# A helical minibinder against a Methylobacterium response regulator receiver protein

The starting design was a 76-residue minibinder that laid its third helix across helices and loops of a response regulator receiver protein from Methylobacterium. All structures and outcomes described here were computed, and none was checked by experiment.

Target sequence: MPIFIVDDDAAILSSARFMLEGEGYTVATFESGSKLIAAFPQAKPCCIVIDYVLPDMTGLDAYERVRSSGGTAPVIIITGHPSAAIREKVRQAGLPLVEKAFVEDLLSAIEAIGPLH

Starting design: NAADRFKAYVEGELAEIRRRFLAGELSREDVREKADALGAIGEERADQAPTDELKRQFGKVILWLRQTASIILALQ

Structure prediction before any mutation:
């Protein structure tokens, strides 16, 4: 079961795939919230990593739409510039938040919620 | 190790890129091109790594540099 990575930056998608495949994960990448949502309910990822800022919606909007479409996989929100407002919204949703540039924190979050793949 | 030395090198390069970008000396495309060049070096070094562990360490550095470049671009 793949890890889903959602970010509008193609270089980040390519690099995240490279790094996670090096750690032994299977990866699928999505360039927008809409592309992610369209994979459900058929898709069965082991976890979903969603950039908070997407071109078409927020990462929290994408999370809610995945849940409404029958997706049950664990979700991690990642952001480059967490404001107090973003931290609070993600906390209220009960989701882990990882800051970009802390790659070990991303790996730890994935291992904590998706150890089997 | 070689991945640690590469990361230290890239830290210096990204600090200079950030300074020049905020000073208006680099365009957004200039920043992307410079980050791409650093990424390509990292990928070549990962391909030449003598162990799987070192290759994984280069993978982490490459993702980190891409994310840091994206953060720099978002400052403006």
């Amino acid at each position: 079961m793949p890890i889903f990575i959602v970010d509008d930056d193609a270089a980040i998608l390519s690099s995240a795939r490279f790094m996670l495949e090096g750690e032994g994960y299977t990866v699928a990448t999505f360039e927008s919230g809409s592309k992610l949502i369209a994979a459900f309910p058929q898709a069965k990822p082991c976890c979903i990593v969603i950039d908070y800022v997407l071109p078409d919606m927020t990462g929290l909007d994408a999370y809610e739409r995945v849940r409404s479409s029958g997706g049950t996989a664990p979700v991690i929100i990642i952001t480059g510039h967490p404001s107090a407002a973003i931290r609070e919204k993600v906390r209220q949703a009960g989701l882990p938040l990882v800051e970009k540039a802390f790659v070990e924190d991303l790996l730890s979050a994935i291992e904590a919620i998706g150890p089997l793949h | 190790n070689a991945a640690d030395r590469f990361k230290a090198y890239v830290e210096g390069e990204l600090a200079e890129i950030r300074r020049r970008f905020l000073a208006g000396e680099l365009s957004r495309e200039d920043v992307r091109e410079k980050a791409d060049a650093l990424g390509a070096i990292g990928e070549e070094r990962a391909d030449q790594a003598p162990t799987d562990e070192l290759k994984r360490q280069f993978g982490k550095v490459i993702l980190w540099l891409r994310q840091t470049a994206s953060i720099i671009l978002a400052l403006q």

Binder L63 sat mid-interface, against target S15, A16, M19 and V103. To one side, binder A46 and I62 met target F18, and binder K60 formed salt bridges with target E23 and E104. To the other, binder Q67 and I71 reached the target loops bearing G80, K100 and A101. Each mutant was made from, and compared with, the best design so far, called the baseline.

## I62Y and I71Y

Two isoleucines on binder helix 3 became tyrosines: I62 had touched target F18, and I71 target G80 and K100. For this pair, the predicted binding verdict was strongly unfavorable. No reliable binding arrangement emerged. Either ring may have been too bulky for its site, but their effects could not be separated.

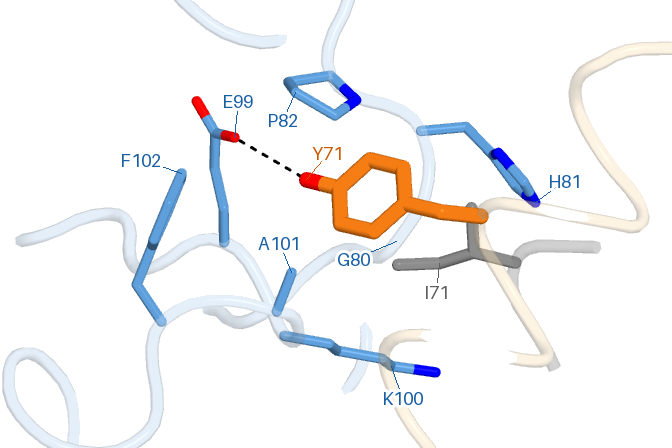
I71Y, with the old side chain in gray, the new one in orange, and target residues including G80, H81 and K100 in blue. These views use one predicted model apiece and draw its polar contacts as dashes; a bond that most other predictions lack is treated as absent in the text.

## L63N and A74S

L63N put an amide at the central contact with target M19 and V103, while A74S altered a helix 3 residue that only grazed target H81. When it came to these edits, predicted binding got much worse. The binder could not be placed with confidence, plausibly because burying a polar amide against nonpolar side chains is costly.

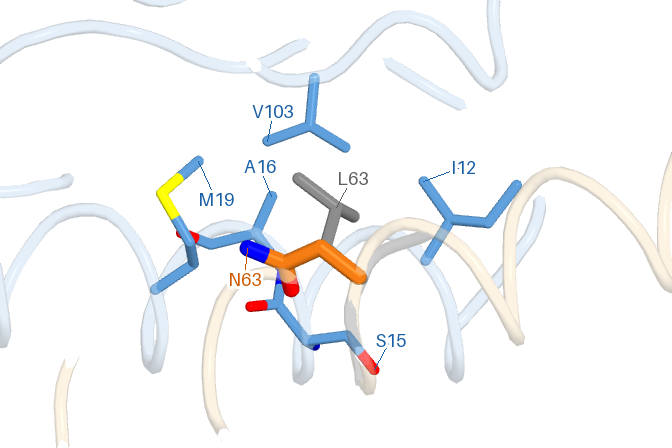
L63N, overlaid on the baseline pose, among target I12, S15, A16, M19 and V103.

## R56I and L63G

On helix 3, R56I replaced an arginine lying against target G22 and E23, and L63G removed the central leucine side chain. Relative to the baseline, the pair made a far poorer predicted binder. Its position on the target was uncertain. Glycine probably left a cavity and loosened the helix, although R56I may have contributed.

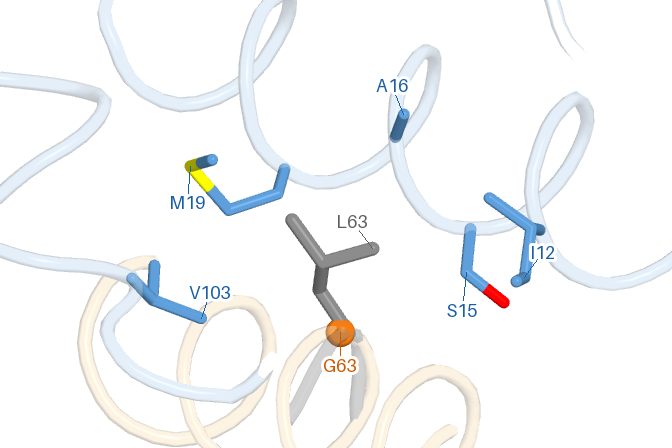
L63G, overlaid on the baseline pose, facing target S15, A16, M19 and V103.

## K55R and I71L

These conservative edits lay toward opposite ends of helix 3. Binder K55 had made no lasting target contact, whereas I71 had rested on target G80 and K100. Introduced together, they were a large improvement for predicted binding, and the mutant became the baseline.

Binder R55 now reached target F18, and L71 lay against target G80 and H81. A flat guanidinium group can stack on an aromatic ring, and leucine's more distant branch point may have suited the loop. Either edit, or both, could have supplied the gain.

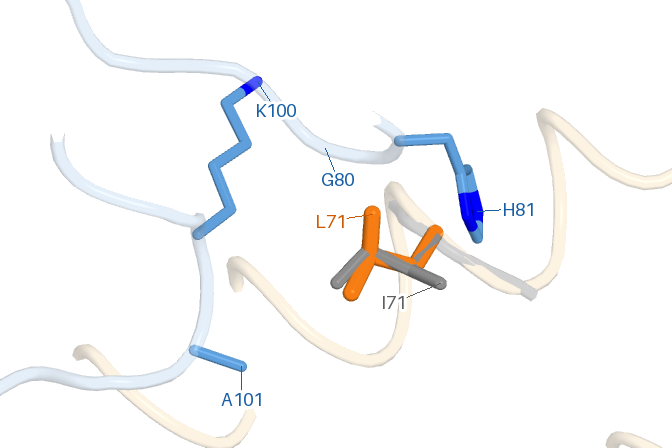
I71L beside target G80, H81, K100 and A101.

## K60R

Arginine replaced K60 on helix 3, which in the new baseline ran along target M19, V103 and L107 to a salt bridge with E104. The computed verdict on binding was unfavorable.

R60 bridged to both target E23 and E104, and binder E43 gained contact with target F18. However, binder W64 and Q67 lost hold of target A101, including the hydrogen bond from Q67 to its backbone. The added salt bridge apparently did not repay the loss at the loop.

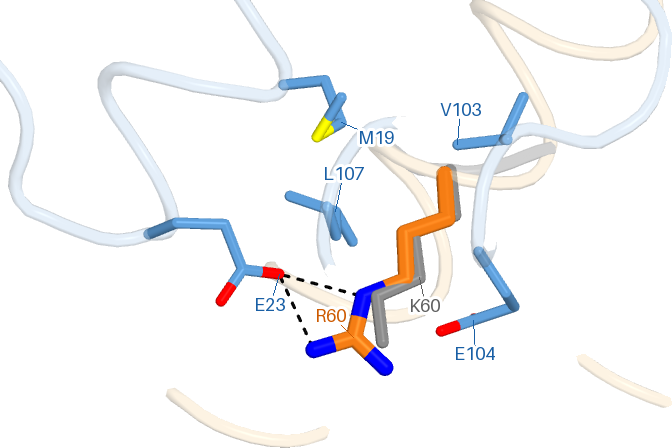
K60R among target M19, E23, V103, E104 and L107.

## A46M

A46M lengthened a small helix 2 side chain that touched target F18. With this edit, modelled binding got much worse. No dependable complex was obtained, suggesting that the space beside the target's ring was too tight for methionine.

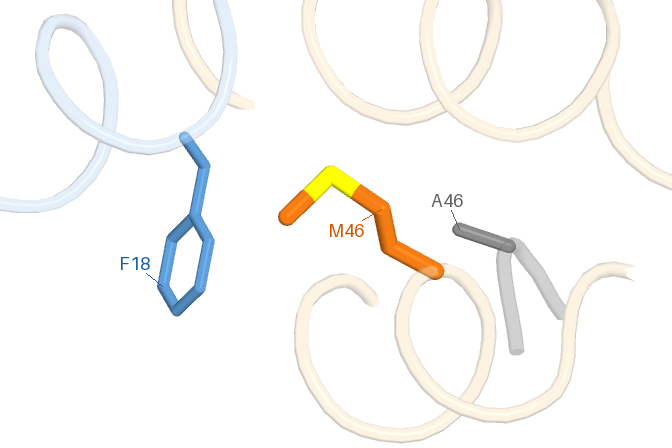
A46M next to target F18.

## R55V

R55V exchanged the arginine resting on target F18 for a short, branched residue. Against the baseline, it made a much poorer binder in the prediction. The mutant had no well-defined placement. Valine probably could not reach the ring, and it also gave up a positive charge and some helix propensity.

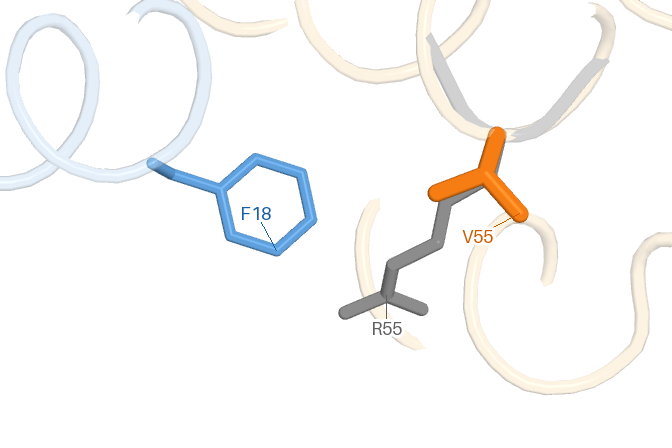
R55V, superimposed on the baseline pose, near target F18.

## R66E

R66E reversed the charge of a helix 3 residue lying over target A11 and S15. In this binder, it was a large setback for predicted binding. The docking became uncertain. A shorter side chain ending in a carboxylate may have covered this patch poorly, or been repelled by the generally acidic target.

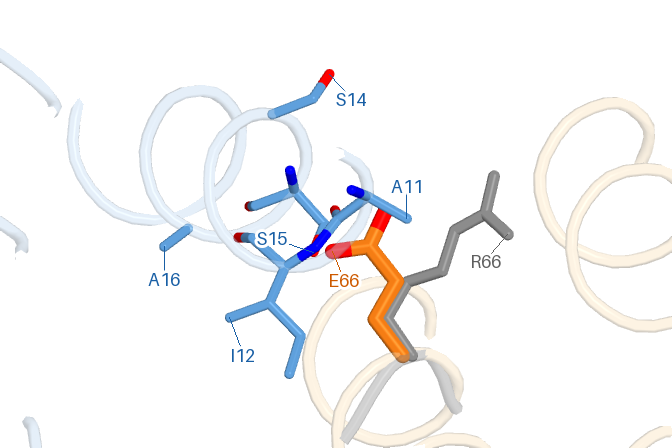
R66E, superimposed on the baseline pose, with target A11, I12, S14, S15 and A16.

## L63I and L71I

Two binder leucines became isoleucines: L63, against target S15, A16, M19 and V103, and L71, against target G80 and H81. The predicted verdict was strongly unfavorable. No trustworthy pose remained. Since the starting design had docked with I71, branching near the backbone at position 63 was the likelier difficulty, though this was not isolated.

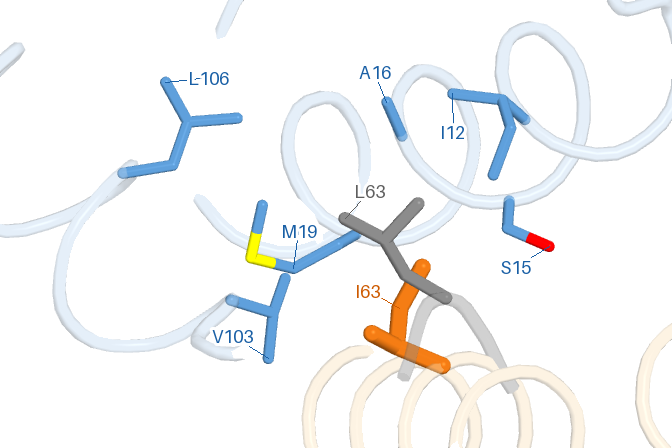
L63I among target I12, S15, A16, M19, V103 and L106.

## K60H

Histidine replaced the binder lysine that spanned target M19, V103 and L107 and paired with E104. Here, expected binding got far worse. The complex could not be modelled confidently. Being shorter and mostly uncharged, histidine probably supplied neither the extended packing nor the salt bridge.

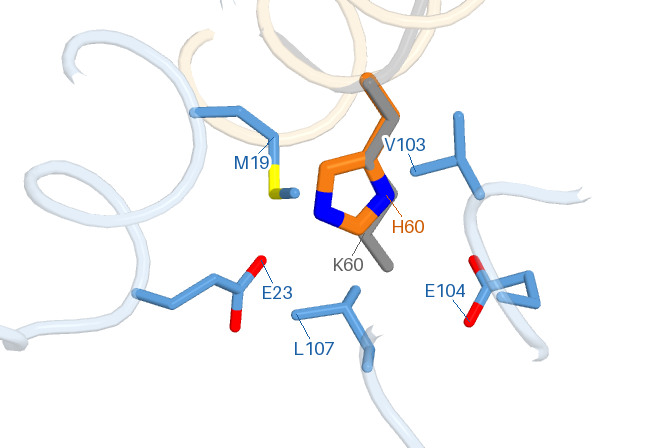
K60H, laid onto the baseline pose, with target M19, E23, V103, E104 and L107.

## R32A and R55I

R32A trimmed a helix 2 residue without persistent target contact, and R55I replaced the arginine on target F18. Relative to the baseline, the result was a far poorer predicted binder. It found no clear seat on the target. The resemblance to R55V pointed toward position 55, without excluding an effect of R32A.

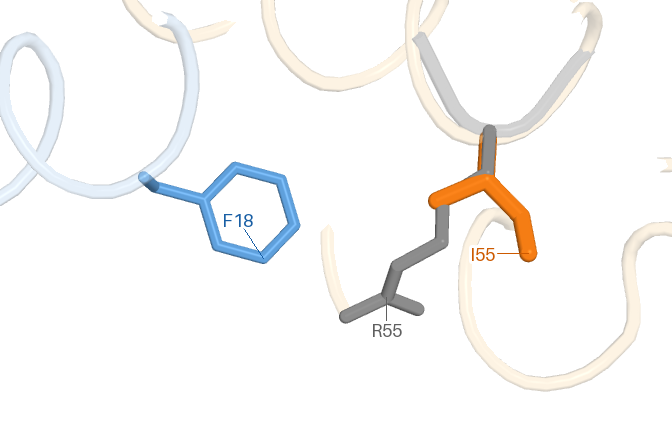
R55I, laid onto the baseline pose, near target F18.

## R45M and Q67L

R45M changed a helix 2 residue with no stable target contact. Q67L replaced the helix 3 glutamine that touched target I12, K100 and A101 and hydrogen-bonded to the A101 backbone. Together they were a large setback for computed binding.

M45 likewise made no lasting contact. L67 still met target I12 and K100 but lost A101. Leucine's side chain cannot form hydrogen bonds, which offered the simplest explanation, though R45M may have shared in the loss.

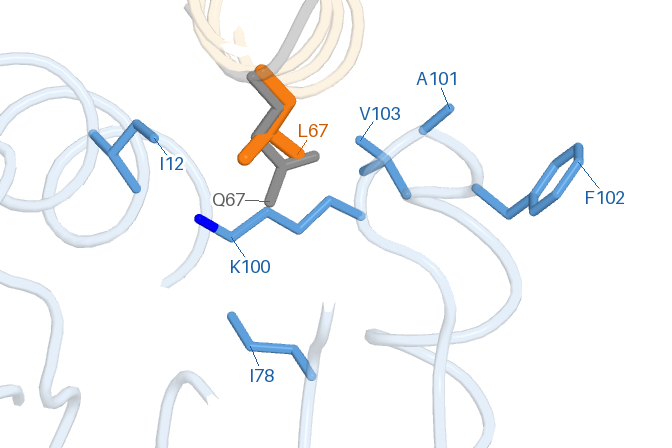
Q67L with target I12, I78, K100, A101, F102 and V103.

## L63F and T68D

L63F enlarged the central residue facing target M19 and V103, and T68D placed an acid on helix 3 where threonine had brushed target A101. The modelled binding verdict was unfavorable.

F63 kept the leucine's contacts and added target L106. D68 had no consistent partner, and binder Q67 lost its packing and hydrogen bond with target A101. Either the larger ring or the new charge may have eased the helix away from that loop.

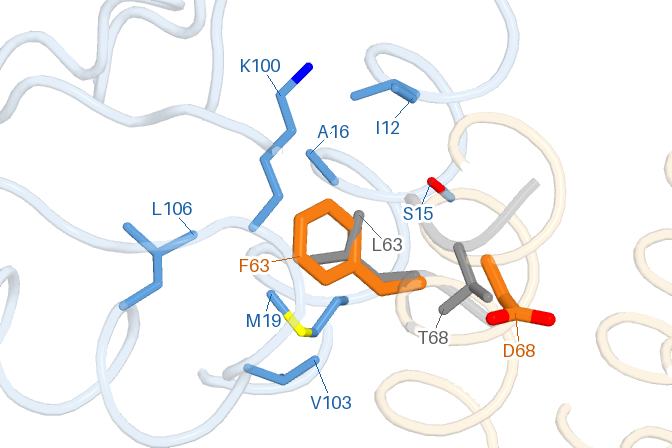
L63F and T68D with target residues including M19, K100, V103 and L106.

## R32A and R55Y

R32A, at a position without regular target contact, was paired with tyrosine in place of the arginine on target F18. With this combination, predicted binding got much worse. No convincing pose resulted. At least alongside R32A, an aromatic ring seemed no substitute for arginine's flexible reach and charge.

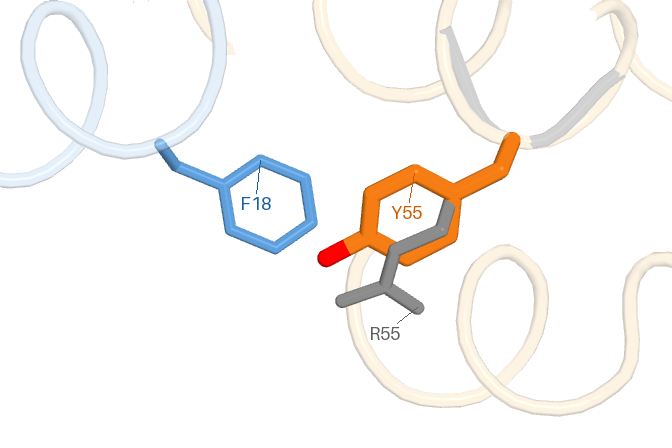
R55Y, overlaid on the baseline pose, near target F18.

## R32K and K60R

R32K kept the charge at that same helix 2 position, while K60R replaced the lysine paired with target E104. Compared with the baseline, the mutant was a poorer predicted binder.

K32 did not engage the target, and the contacts repeated those of K60R alone: R60 bridged target E23 and E104, binder E43 met target F18, and binder W64 and Q67 lost target A101. K60R therefore probably accounted for the decline.

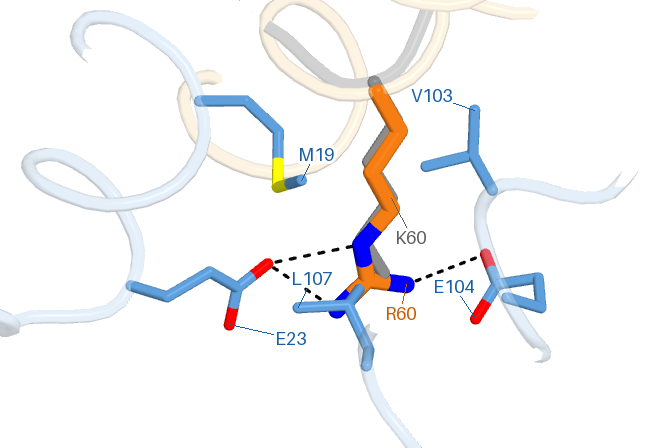
K60R beside target M19, E23, V103, E104 and L107.

## R66Y

R66Y put an aromatic ring where arginine had covered target A11 and S15. Introduced alone, it was a large improvement for predicted binding and was carried into the baseline.

Y66 covered the same two residues. Binder L71 gained contact with target K100 and a hydrogen bond from its own backbone to target H81, while binder I62 lost target F18. A broad, uncharged ring probably lay better over these small side chains than arginine or glutamate did, letting the helix settle toward the loops.

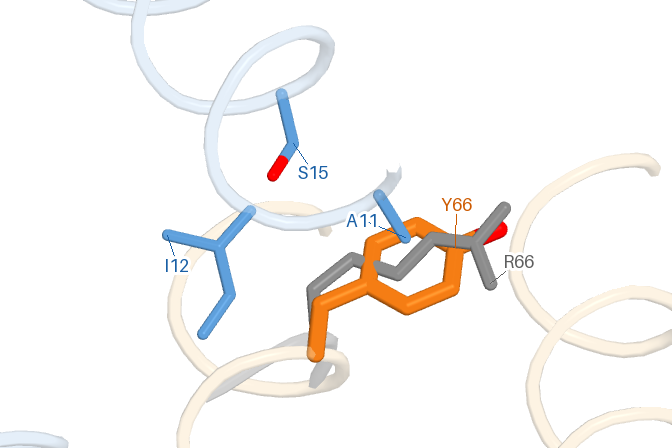
R66Y over target A11, I12 and S15.

## K60R and Q67L

These edits replaced the binder lysine paired with target E104 and the glutamine bonded to the target A101 backbone. Against the baseline now carrying Y66, the predicted verdict was unfavorable.

R60 again bridged target E23 and E104, and L67 kept only target I12 and K100. Binder L71 picked up target A101 as binder W64 lost it. The new contacts seemingly did not replace the hydrogen bond, in keeping with earlier mutants bearing either edit.

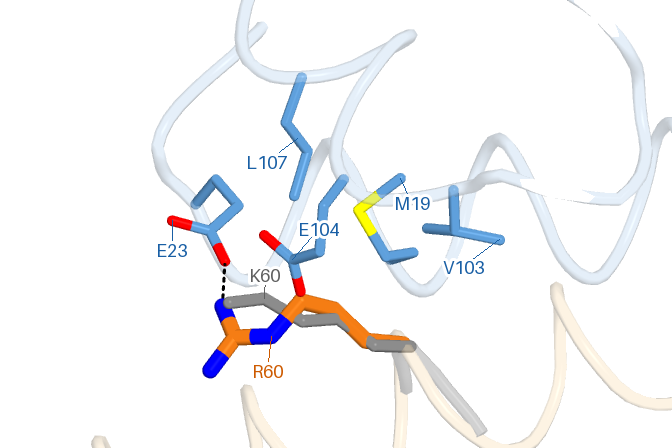
K60R with target M19, E23, V103, E104 and L107.

## E43Y and Y66F

E43Y replaced a helix 2 glutamate that had no sustained target contact, and Y66F removed the hydroxyl from the ring over target A11 and S15. When it came to this pair, predicted binding got better, and both edits were kept.

Y43 lay against target F18 and hydrogen-bonded to the backbone of target S15. F66 retained the tyrosine's partners and added target I12. The gain could have come from the new helix 2 contacts, the more nonpolar ring, or both.

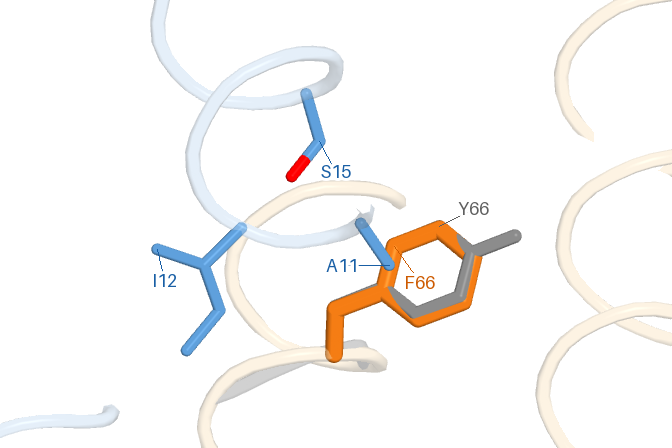
Y66F over target A11, I12 and S15.

## The resulting design

The last mutant was the best overall, with predicted binding far better than that of the start. It carried E43Y, K55R, R66F and I71L. In its modelled complex, binder I62 again touched target F18, and binder L63 rested on target S15, A16 and V103.

Final design: NAADRFKAYVEGELAEIRRRFLAGELSREDVREKADALGAIGYERADQAPTDELRRQFGKVILWLFQTASLILALQ

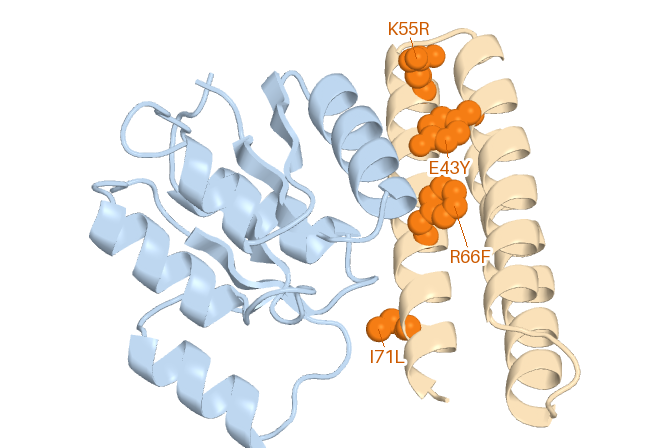
The final complex, with the target in pale blue, the binder in pale orange, and side chains that differ from the start as orange spheres.

## What this target wants from a binder

The predictions favored a helix with leucine at central position 63 and an aromatic ring at 66, over target A11, I12 and S15. Around target F18, they favored a small residue at binder position 46, arginine at 55 and isoleucine at 62. Tyrosine at 43 on the same patch, and leucine at 71 against target G80 and H81, also belonged to the preferred set, though each arrived with a second edit.

Two polar contacts completed the favored interface: binder K60 paired with target E104, and binder Q67 bonded to the backbone of target A101, which binder W64 also touched. Every mutant that docked without that hydrogen bond was predicted to bind worse, even when it gained contacts elsewhere.

Single edits argued against methionine at binder position 46, valine at 55, arginine or histidine at 60, and glutamate at 66. Paired edits argued, less directly, against replacing L63 or Q67, against isoleucine or tyrosine at 55, and against tyrosines at 62 and 71. Overall, the predictions favored added aromatic contact along the target helix from A11 to F18, with the hold on the target's A101 loop preserved.